A binder for this site on SecB, the protein-export chaperone from Neokomagataea, had to cover a mixed surface. Leucine, isoleucine and phenylalanine side chains lay among glycines and polar groups, spread over strands, loops and a short stretch of helix. The chemical problem was to bury the nonpolar parts without leaving polar atoms short of hydrogen-bond partners. Every complex described here was modeled, so the structures and binding outcomes are predictions, not measurements.

Target sequence: MNEHAYSDTLPGAQQKAPLSSLKNVLIIGSQYLQRLSIDIHNTPAVFQGLPPQLHLGLIVDVTARQVSDEQSGFEVSLVIRAQGMRTAPSETDPSPELVYDIAMSYAGLFGFNTSMERTQAEQALLVDAPHHLFPAARTVLLNTIREAGFPTLNLQPIDFEVLWKTRRA

Starting binder, a nanobody: QVQLVESGGGLVQAGGSLRLSCGASGTGATILFRGWYRQASGKQRELVASILSDGSTDYADSVKGRFTISRDNAKNTVYLQMNSLKPEDTAVYYCKAIVEKGLIFLSYWGQGTQVTVSS

In silico complex, binder last:
Amino acid sequence: MNEHAYSDTLPGAQQKAPLSSLKNVLIIGSQYLQRLSIDIHNTPAVFQGLPPQLHLGLIVDVTARQVSDEQSGFEVSLVIRAQGMRTAPSETDPSPELVYDIAMSYAGLFGFNTSMERTQAEQALLVDAPHHLFPAARTVLLNTIREAGFPTLNLQPIDFEVLWKTRRA
Amino acid sequence: QVQLVESGGGLVQAGGSLRLSCGASGTGATILFRGWYRQASGKQRELVASILSDGSTDYADSVKGRFTISRDNAKNTVYLQMNSLKPEDTAVYYCKAIVEKGLIFLSYWGQGTQVTVSS
């Protein structure tokens, strides 16, 4: 099945001094929505008897690609699949009734002011950059759920360092 | 399209001060990064100080406490105040800007200004 939901950043909050003496190496450009779709299942009956909260299944990924030969720069995409279900999955109901299914990609342009070692560049693009994307992406997601007529919920922060390290395994 | 012009270099005795200026002319492109680099004879160009669009600054360890980067947005100019100069600060100083135009990054360099610090 999918990985467990990521916890708060507390276990990874221990700071480590970077090897570089310069701290502002990541250049942050424009952000924009790449993709947003929502499928609402079993309308209009699905709106009858809605619980005060739906169970949200969330799958998050981060990708980066170099853009344009003319000048260096990277598009970093925060990819989110969000599925609202009437009840939590369980052994007796592993596929509960799906209410909505959202696919979203929220992206931004990022670059560096100096040459970067490959591992440091990957960490900057796959850990640091999505921290800059997440607030706007969260807003788009929650607004979409609300405009579709469903109760909203609080999203916990995502630990992108944990995500990056587990995806490398 | 963006042009950067440095000024303020020269000869100064150790312990002295200089202020470099980098004026930018160009379009309404968003300037994301302004930085001062230096290149001593026979060495690679190195970043000395930078300022981002949000005003945050960064400095190489060798100049912290002695150099200060600042900007005047109305004049589209960045400055490098260099205090307590040492002979090892002798170099050609270059201004760099990184802009975003049409969702791509473009880099621009000035032509450089010589700073010489005598013993």

Residues are numbered sequentially along each chain, not by an antibody scheme, and every swap was made in the binder. Each candidate was built on the baseline, the best design up to that point, and compared with it. At the start, the binder's CDR3 lay against the target's strands, with Phe105 on target Ile27, Gly29 and Leu109 through Gly111, while its CDR2 met the target loop around Leu22.

The first candidate combined leucine 52 to phenylalanine, tyrosine 59 to phenylalanine, glutamate 100 to tyrosine and phenylalanine 105 to leucine. This variant was predicted to bind far worse. It gave no reliable placement on the target, so its contacts could not be read. In the baseline, binder Glu100 had hydrogen-bonded to the side chain and backbone of target Ser30, and Leu52 had rested on target Asn24. Losing the glutamate's bonds was one possible cause, but the effects could not be separated.

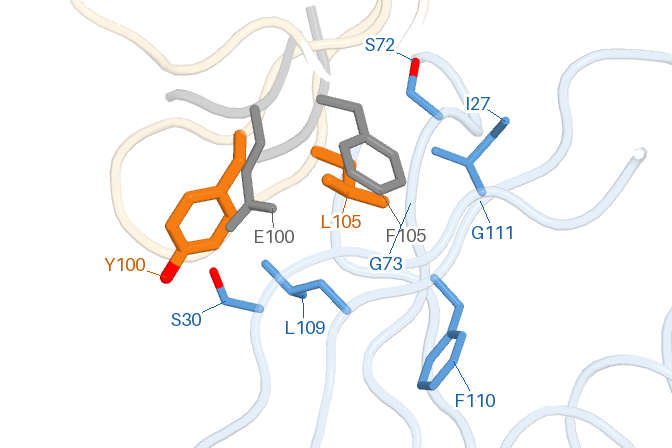
Phenylalanine 105 to leucine and glutamate 100 to tyrosine near target Ile27, Ser30 and Leu109, with old side chains gray, new ones orange and target residues blue. Only one of the repeated predictions is pictured each time, with dashes for its possible hydrogen bonds; some don't hold up in repeat predictions, and the text doesn't count them.

Predicted affinity after leucine 103 to glutamate stood far below that of the baseline. This CDR3 leucine had only grazed target Ser30, Tyr32 and Leu109, and the variant found no dependable binding mode. A carboxylate beside an aromatic ring and a leucine would probably give up water with little in return, so even a light contact could be sensitive to charge.

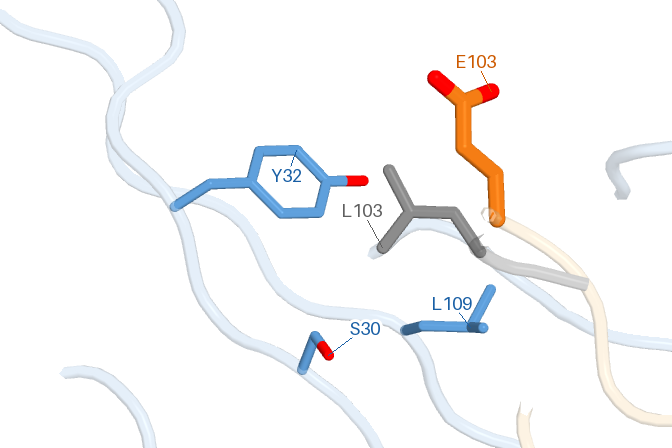
Leucine 103 to glutamate, laid onto the earlier pose, beside target Ser30, Tyr32 and Leu109.

Made in the baseline's CDR1, the phenylalanine 33 to tyrosine swap left predicted binding about the same. Either ring lay against target Ile27 and Asn113, so the hydroxyl appeared to be accommodated. The binder shifted, bringing its Leu103 onto target Leu109, while its Glu100 left that leucine and its Tyr37 lost a hydrogen bond to the backbone of target Asn113. The swap was not kept.

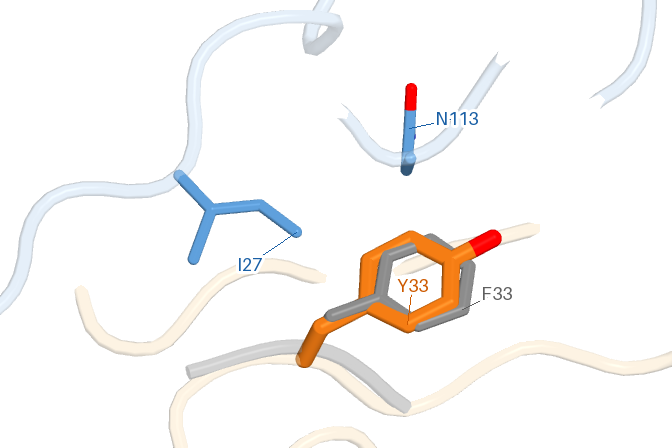
Phenylalanine 33 to tyrosine at target Ile27 and Asn113, with the old binder laid onto the new pose.

With leucine 106 to phenylalanine, the binder was expected to hold the target about as well as before. Both side chains merely brushed target Gln71 from CDR3. The ring apparently found no further surface to cover, and the leucine stayed.

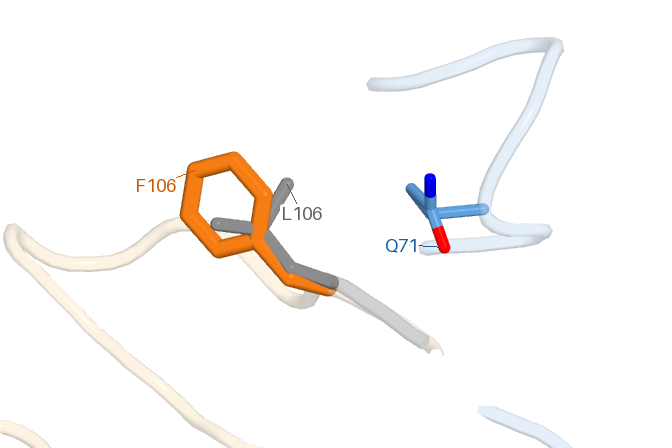
Leucine 106 to phenylalanine near target Gln71.

Computed affinity after tyrosine 59 to leucine was roughly level with the baseline's. The CDR2 tyrosine had skimmed target Ser21 and Leu22, and the leucine skimmed only Leu22. So marginal a contact probably offered little to lose, and the baseline was unchanged.

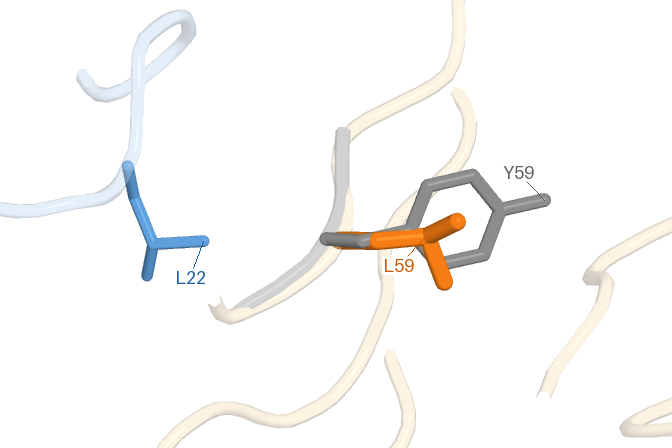
Tyrosine 59 to leucine near target Leu22, with the old binder laid onto the new pose.

Introduced into CDR2, the serine 50 to leucine swap improved predicted binding. The serine had made no lasting contact, whereas the leucine settled against target Val25, a natural partner for a branched hydrocarbon. As the binder shifted, its Leu52 also reached Val25, its Leu103 met target Leu109, and its Lys96 replaced Tyr37 in hydrogen-bonding to the backbone of target Asn113. Binder Asp58 drew away from target Asn24, and Phe105 from target Ile27. Burial of the valine seemed the likeliest source of the gain, and this candidate became the baseline.

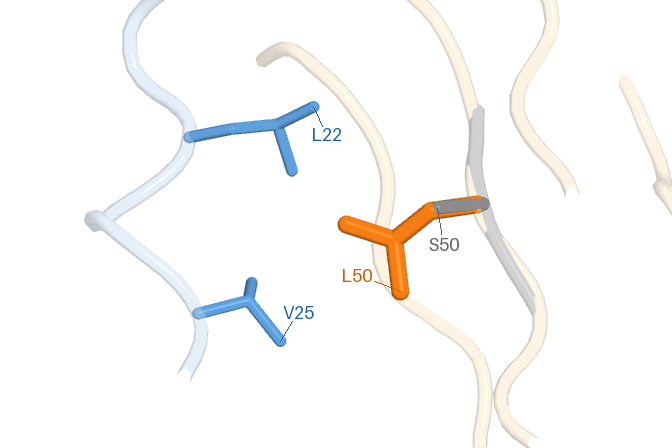
Serine 50 to leucine beside target Leu22 and Val25, with the old binder laid onto the new pose.

The next candidate carried leucine 50 to aspartate, leucine 52 to aspartate, tyrosine 59 to phenylalanine and lysine 96 to leucine. It was predicted to bind much more weakly, and no trustworthy complex emerged. Carboxylates had replaced the leucines covering target Val25, and the amine that bonded to target Asn113 was gone. Either change could have been costly, but neither was isolated here.

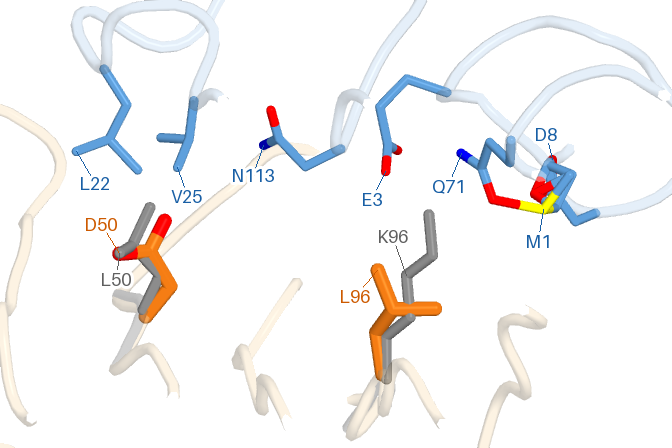
Lysine 96 to leucine and leucine 50 to aspartate, laid onto the earlier pose, with target Leu22, Val25 and Asn113 among the residues drawn.

After phenylalanine 105 to leucine alone, modeled affinity stood about level with the baseline's. The ring had spread over target Gly29, Gln71, Leu109, Phe110 and Gly111, while the leucine held only Phe110. The pose moved, and binder Asp58 came off target Leu22. The contacts did not explain why a smaller footprint cost so little. Phe105 was retained.

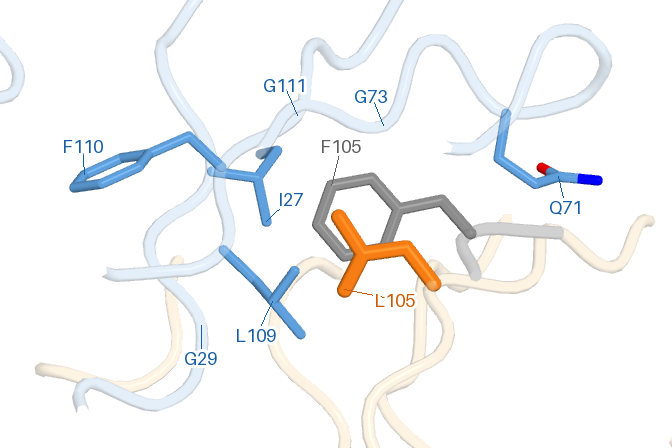
Phenylalanine 105 to leucine among target Gly29, Gln71, Leu109, Phe110 and Gly111.

Placed in the baseline, leucine 103 to phenylalanine strengthened predicted binding. The leucine had pressed only on target Leu109, whereas the ring, with a shift in pose, also covered target Ser30 and Tyr32. A broad nonpolar face appeared to suit this patch, which agreed with the poor result for glutamate at the same position. Phe103 was carried forward alongside Leu50.

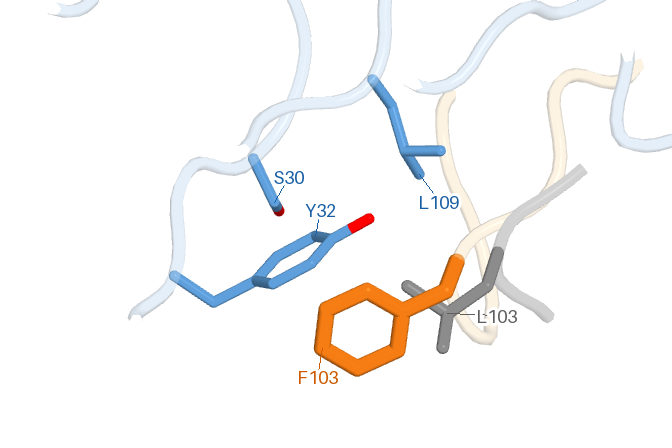
Leucine 103 to phenylalanine against target Ser30, Tyr32 and Leu109.

Phenylalanine 105 to leucine was then tried on this new baseline, and the variant was predicted to bind about equally well. Contacts with target Gly29, Gly73, Leu109 and Gly111 disappeared, again leaving Phe110. In the shifted complex, binder Phe33 reached target Val25 as Leu52 left it, and binder Tyr37 regained its bond to the backbone of target Asn113. These adjustments may have offset the loss. The swap was set aside.

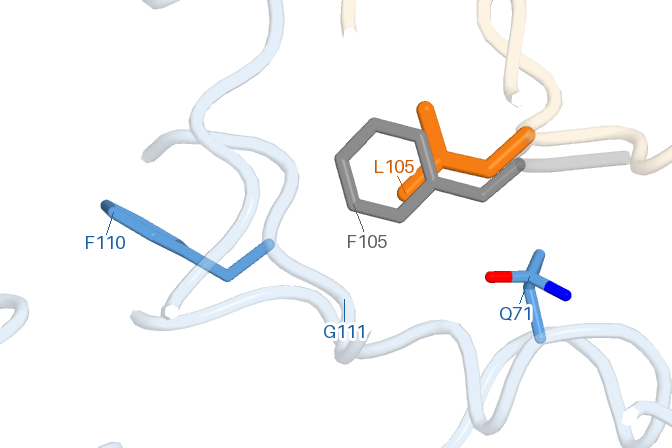
Phenylalanine 105 to leucine near target Gln71, Phe110 and Gly111, with the old binder laid onto the new pose.

Expected affinity after a repeat of tyrosine 59 to leucine stayed near that of the baseline. Each residue made only glancing contact with target Leu22, suggesting that this position still lay at the rim of the interface. The tyrosine remained.

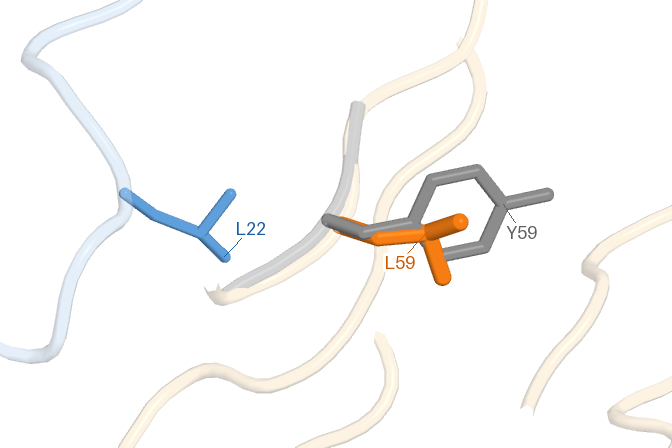
Tyrosine 59 to leucine beside target Leu22, with the old binder laid onto the new pose.

Put into the baseline, phenylalanine 33 to histidine sharply impaired predicted binding. The histidine still sat against target Ile27 and Asn113, and binder Phe105 even gained contact with Ile27, so the contacts did not account for the drop. One possibility was that the smaller, more polar imidazole made a poorer cover for isoleucine than the six-membered ring shared by phenylalanine and tyrosine.

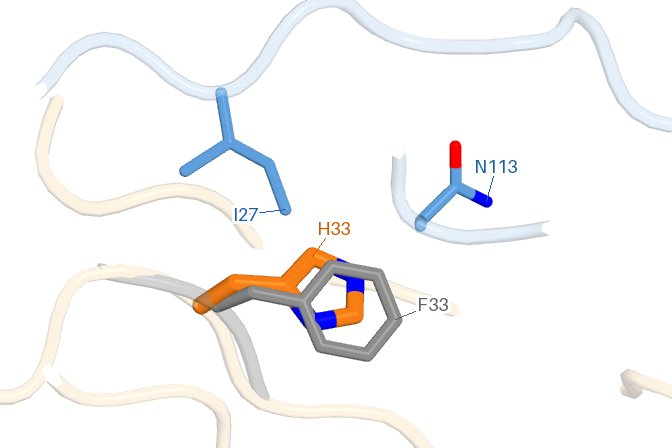
Phenylalanine 33 to histidine at target Ile27 and Asn113, with the old binder laid onto the new pose.

The aspartate 58 to glutamate variant was predicted to bind much as the baseline did. The CDR2 aspartate had leaned on target Leu22, while the longer glutamate lay against target Lys23 and formed a salt bridge with it. An ion pair on a loop may barely repay the cost of displacing water, and this one came at the expense of the leucine contact. It was not adopted.

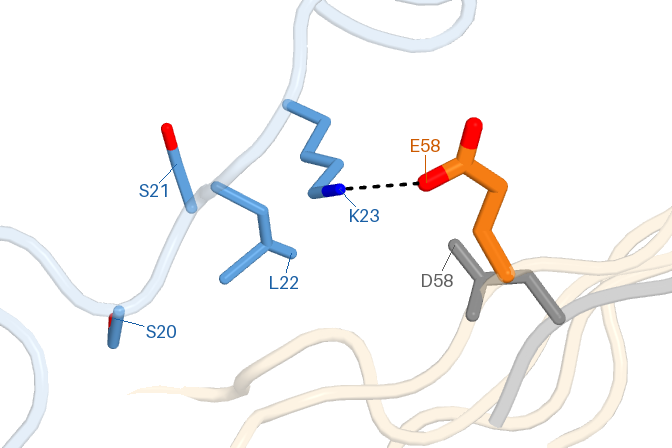
Aspartate 58 to glutamate near target Leu22 and Lys23.

Another candidate joined phenylalanine 33 to tyrosine, phenylalanine 105 to tryptophan, leucine 106 to asparagine and serine 107 to threonine. Its predicted affinity stood above that of the baseline. Binder Trp105 kept target Gly29 and Leu109 through Gly111, and reached Ile27 while giving up Gly73. A flat indole plausibly suited the backbone left open by the strand glycines. Binder Thr107 hydrogen-bonded to target Gln71 and Asn106 grazed it, where neither predecessor had held a contact. Binder Tyr33 stayed on target Ile27 and Asn113, and Leu32 gained target Gly29.

No single swap could be credited, although Tyr33 alone had been neutral in an earlier background. All four entered the baseline.

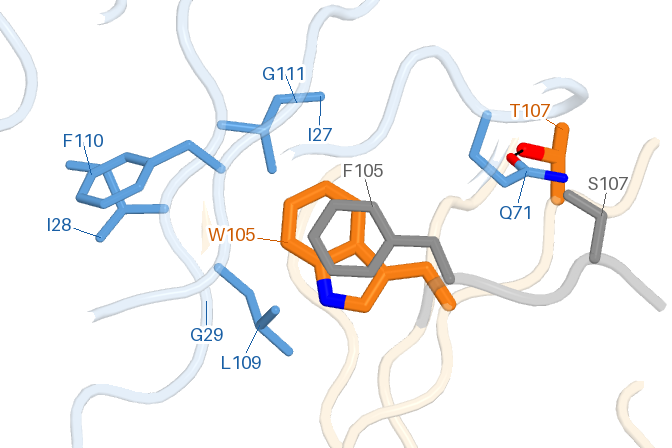
Phenylalanine 105 to tryptophan and serine 107 to threonine with target Ile27, Gly29, Gln71 and Leu109 through Gly111.

Swapped into this baseline, lysine 96 to tyrosine weakened predicted binding. The lysine, at the base of CDR3, had hydrogen-bonded to the backbone of target Asn113, and the tyrosine made no consistent contact. A flexible chain ending in an amine could presumably reach that backbone where a rigid ring could not. Lys96 was kept.

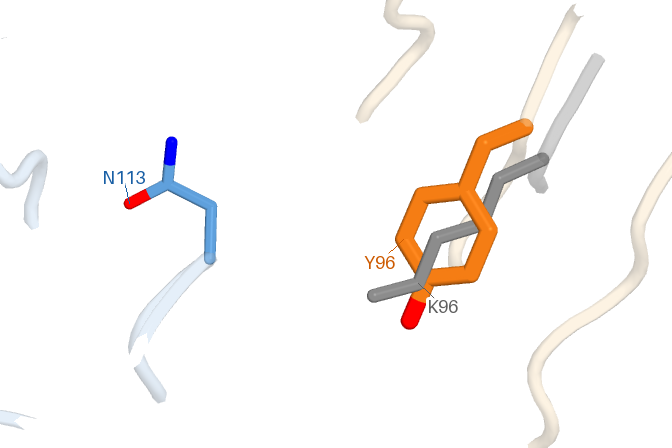
Lysine 96 to tyrosine near target Asn113.

With tyrosine 59 to valine, the binder was computed to bind about the same. Valine brushed target Leu22 just as tyrosine had. Like the leucine results, this suggested that side-chain size mattered little here, and the baseline stood.

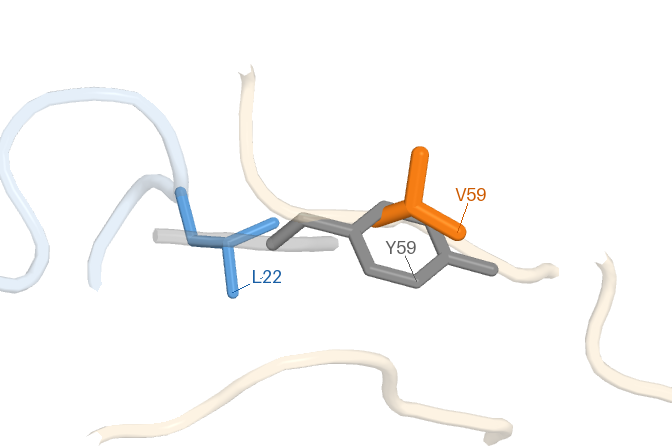
Tyrosine 59 to valine near target Leu22.

Predicted affinity after aspartate 58 to glycine was also close to the baseline's. The aspartate's contact with target Leu22 dwindled to a faint touch on Leu19 and Leu22. The binder moved, its Thr57 forming a backbone-to-backbone hydrogen bond with target Leu19 and its Tyr59 meeting target Pro18. This approach to the helix may have compensated for the missing side chain. The swap was not retained.

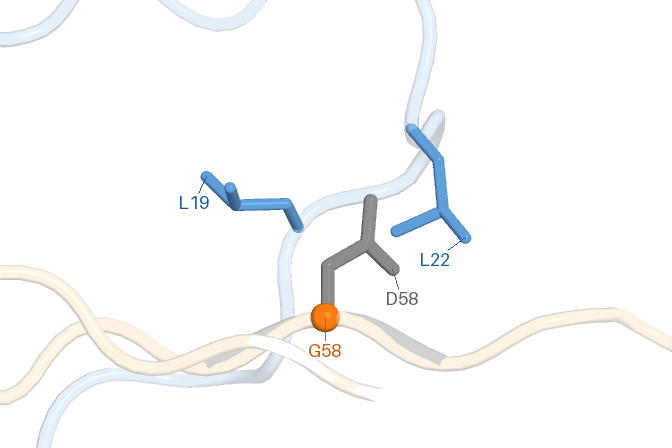
Aspartate 58 to glycine near target Leu19 and Leu22, with the old binder laid onto the new pose.

Made together in the baseline, serine 53 to leucine, phenylalanine 103 to methionine, tryptophan 105 to isoleucine and threonine 107 to serine reduced predicted binding. Binder position 53 stayed clear of the target, and Met103 kept the ring's partners. Binder Ile105 held target Leu109 and Phe110 and added Gly73, but lost Ile27, Gly29 and Gly111. Binder Ser107 lacked the bond to target Gln71 and only skimmed Glu70.

In the shifted pose, binder Ile98 met target Ile27 and Asn113, and Tyr37 bonded to the Asn113 backbone, evidently without making up the difference. Blame could not be assigned to one swap, especially as a smaller residue at 105 had been tolerated before.

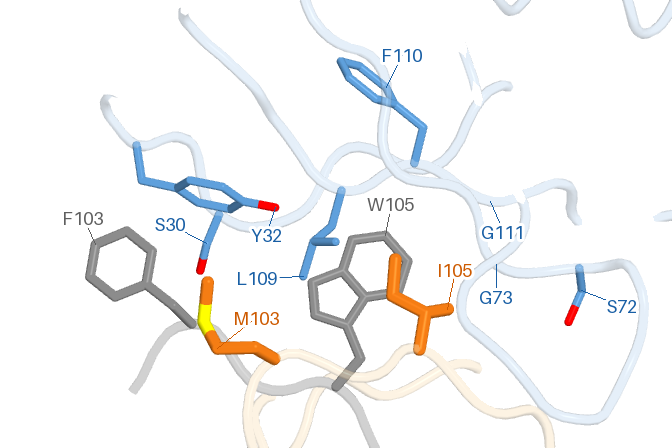
Tryptophan 105 to isoleucine and phenylalanine 103 to methionine with target Ser30, Tyr32, Gly73 and Leu109 through Gly111.

The best design overall therefore carried Tyr33, Leu50, Phe103, Trp105, Asn106 and Thr107. It was predicted to bind far better than the starting nanobody, with moderate confidence in the modeled interface.

Final sequence: QVQLVESGGGLVQAGGSLRLSCGASGTGATILYRGWYRQASGKQRELVALILSDGSTDYADSVKGRFTISRDNAKNTVYLQMNSLKPEDTAVYYCKAIVEKGFIWNTYWGQGTQVTVSS

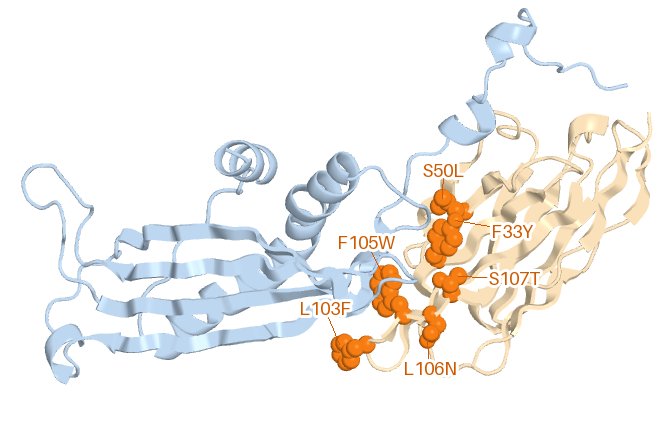
The whole final complex, with the target pale blue, the binder pale orange and side chains that differ from the start as orange spheres.

Taken together, the predictions favored nonpolar cover on the target's strands and neighboring loop. The clearest gains came from leucine at binder position 50, joining Leu52 on target Val25, and from phenylalanine at 103, over target Ser30, Tyr32 and Leu109. Binder position 33 suited phenylalanine or tyrosine against target Ile27. Tryptophan at 105 covered the strands broadly, although its benefit was never isolated and leucine had matched phenylalanine there.

Around this cover, the favored design placed hydrogen bonds from binder Lys96 to the backbone of target Asn113, from Glu100 to target Ser30, and from Thr107 to target Gln71. Only the lysine was tested alone. Binder positions 58, 59 and 106 tolerated the single swaps tried, and a salt bridge to target Lys23 brought no clear gain. The predictions argued against glutamate at binder position 103, histidine at 33 and tyrosine at 96, and, less directly, against carboxylates facing target Val25.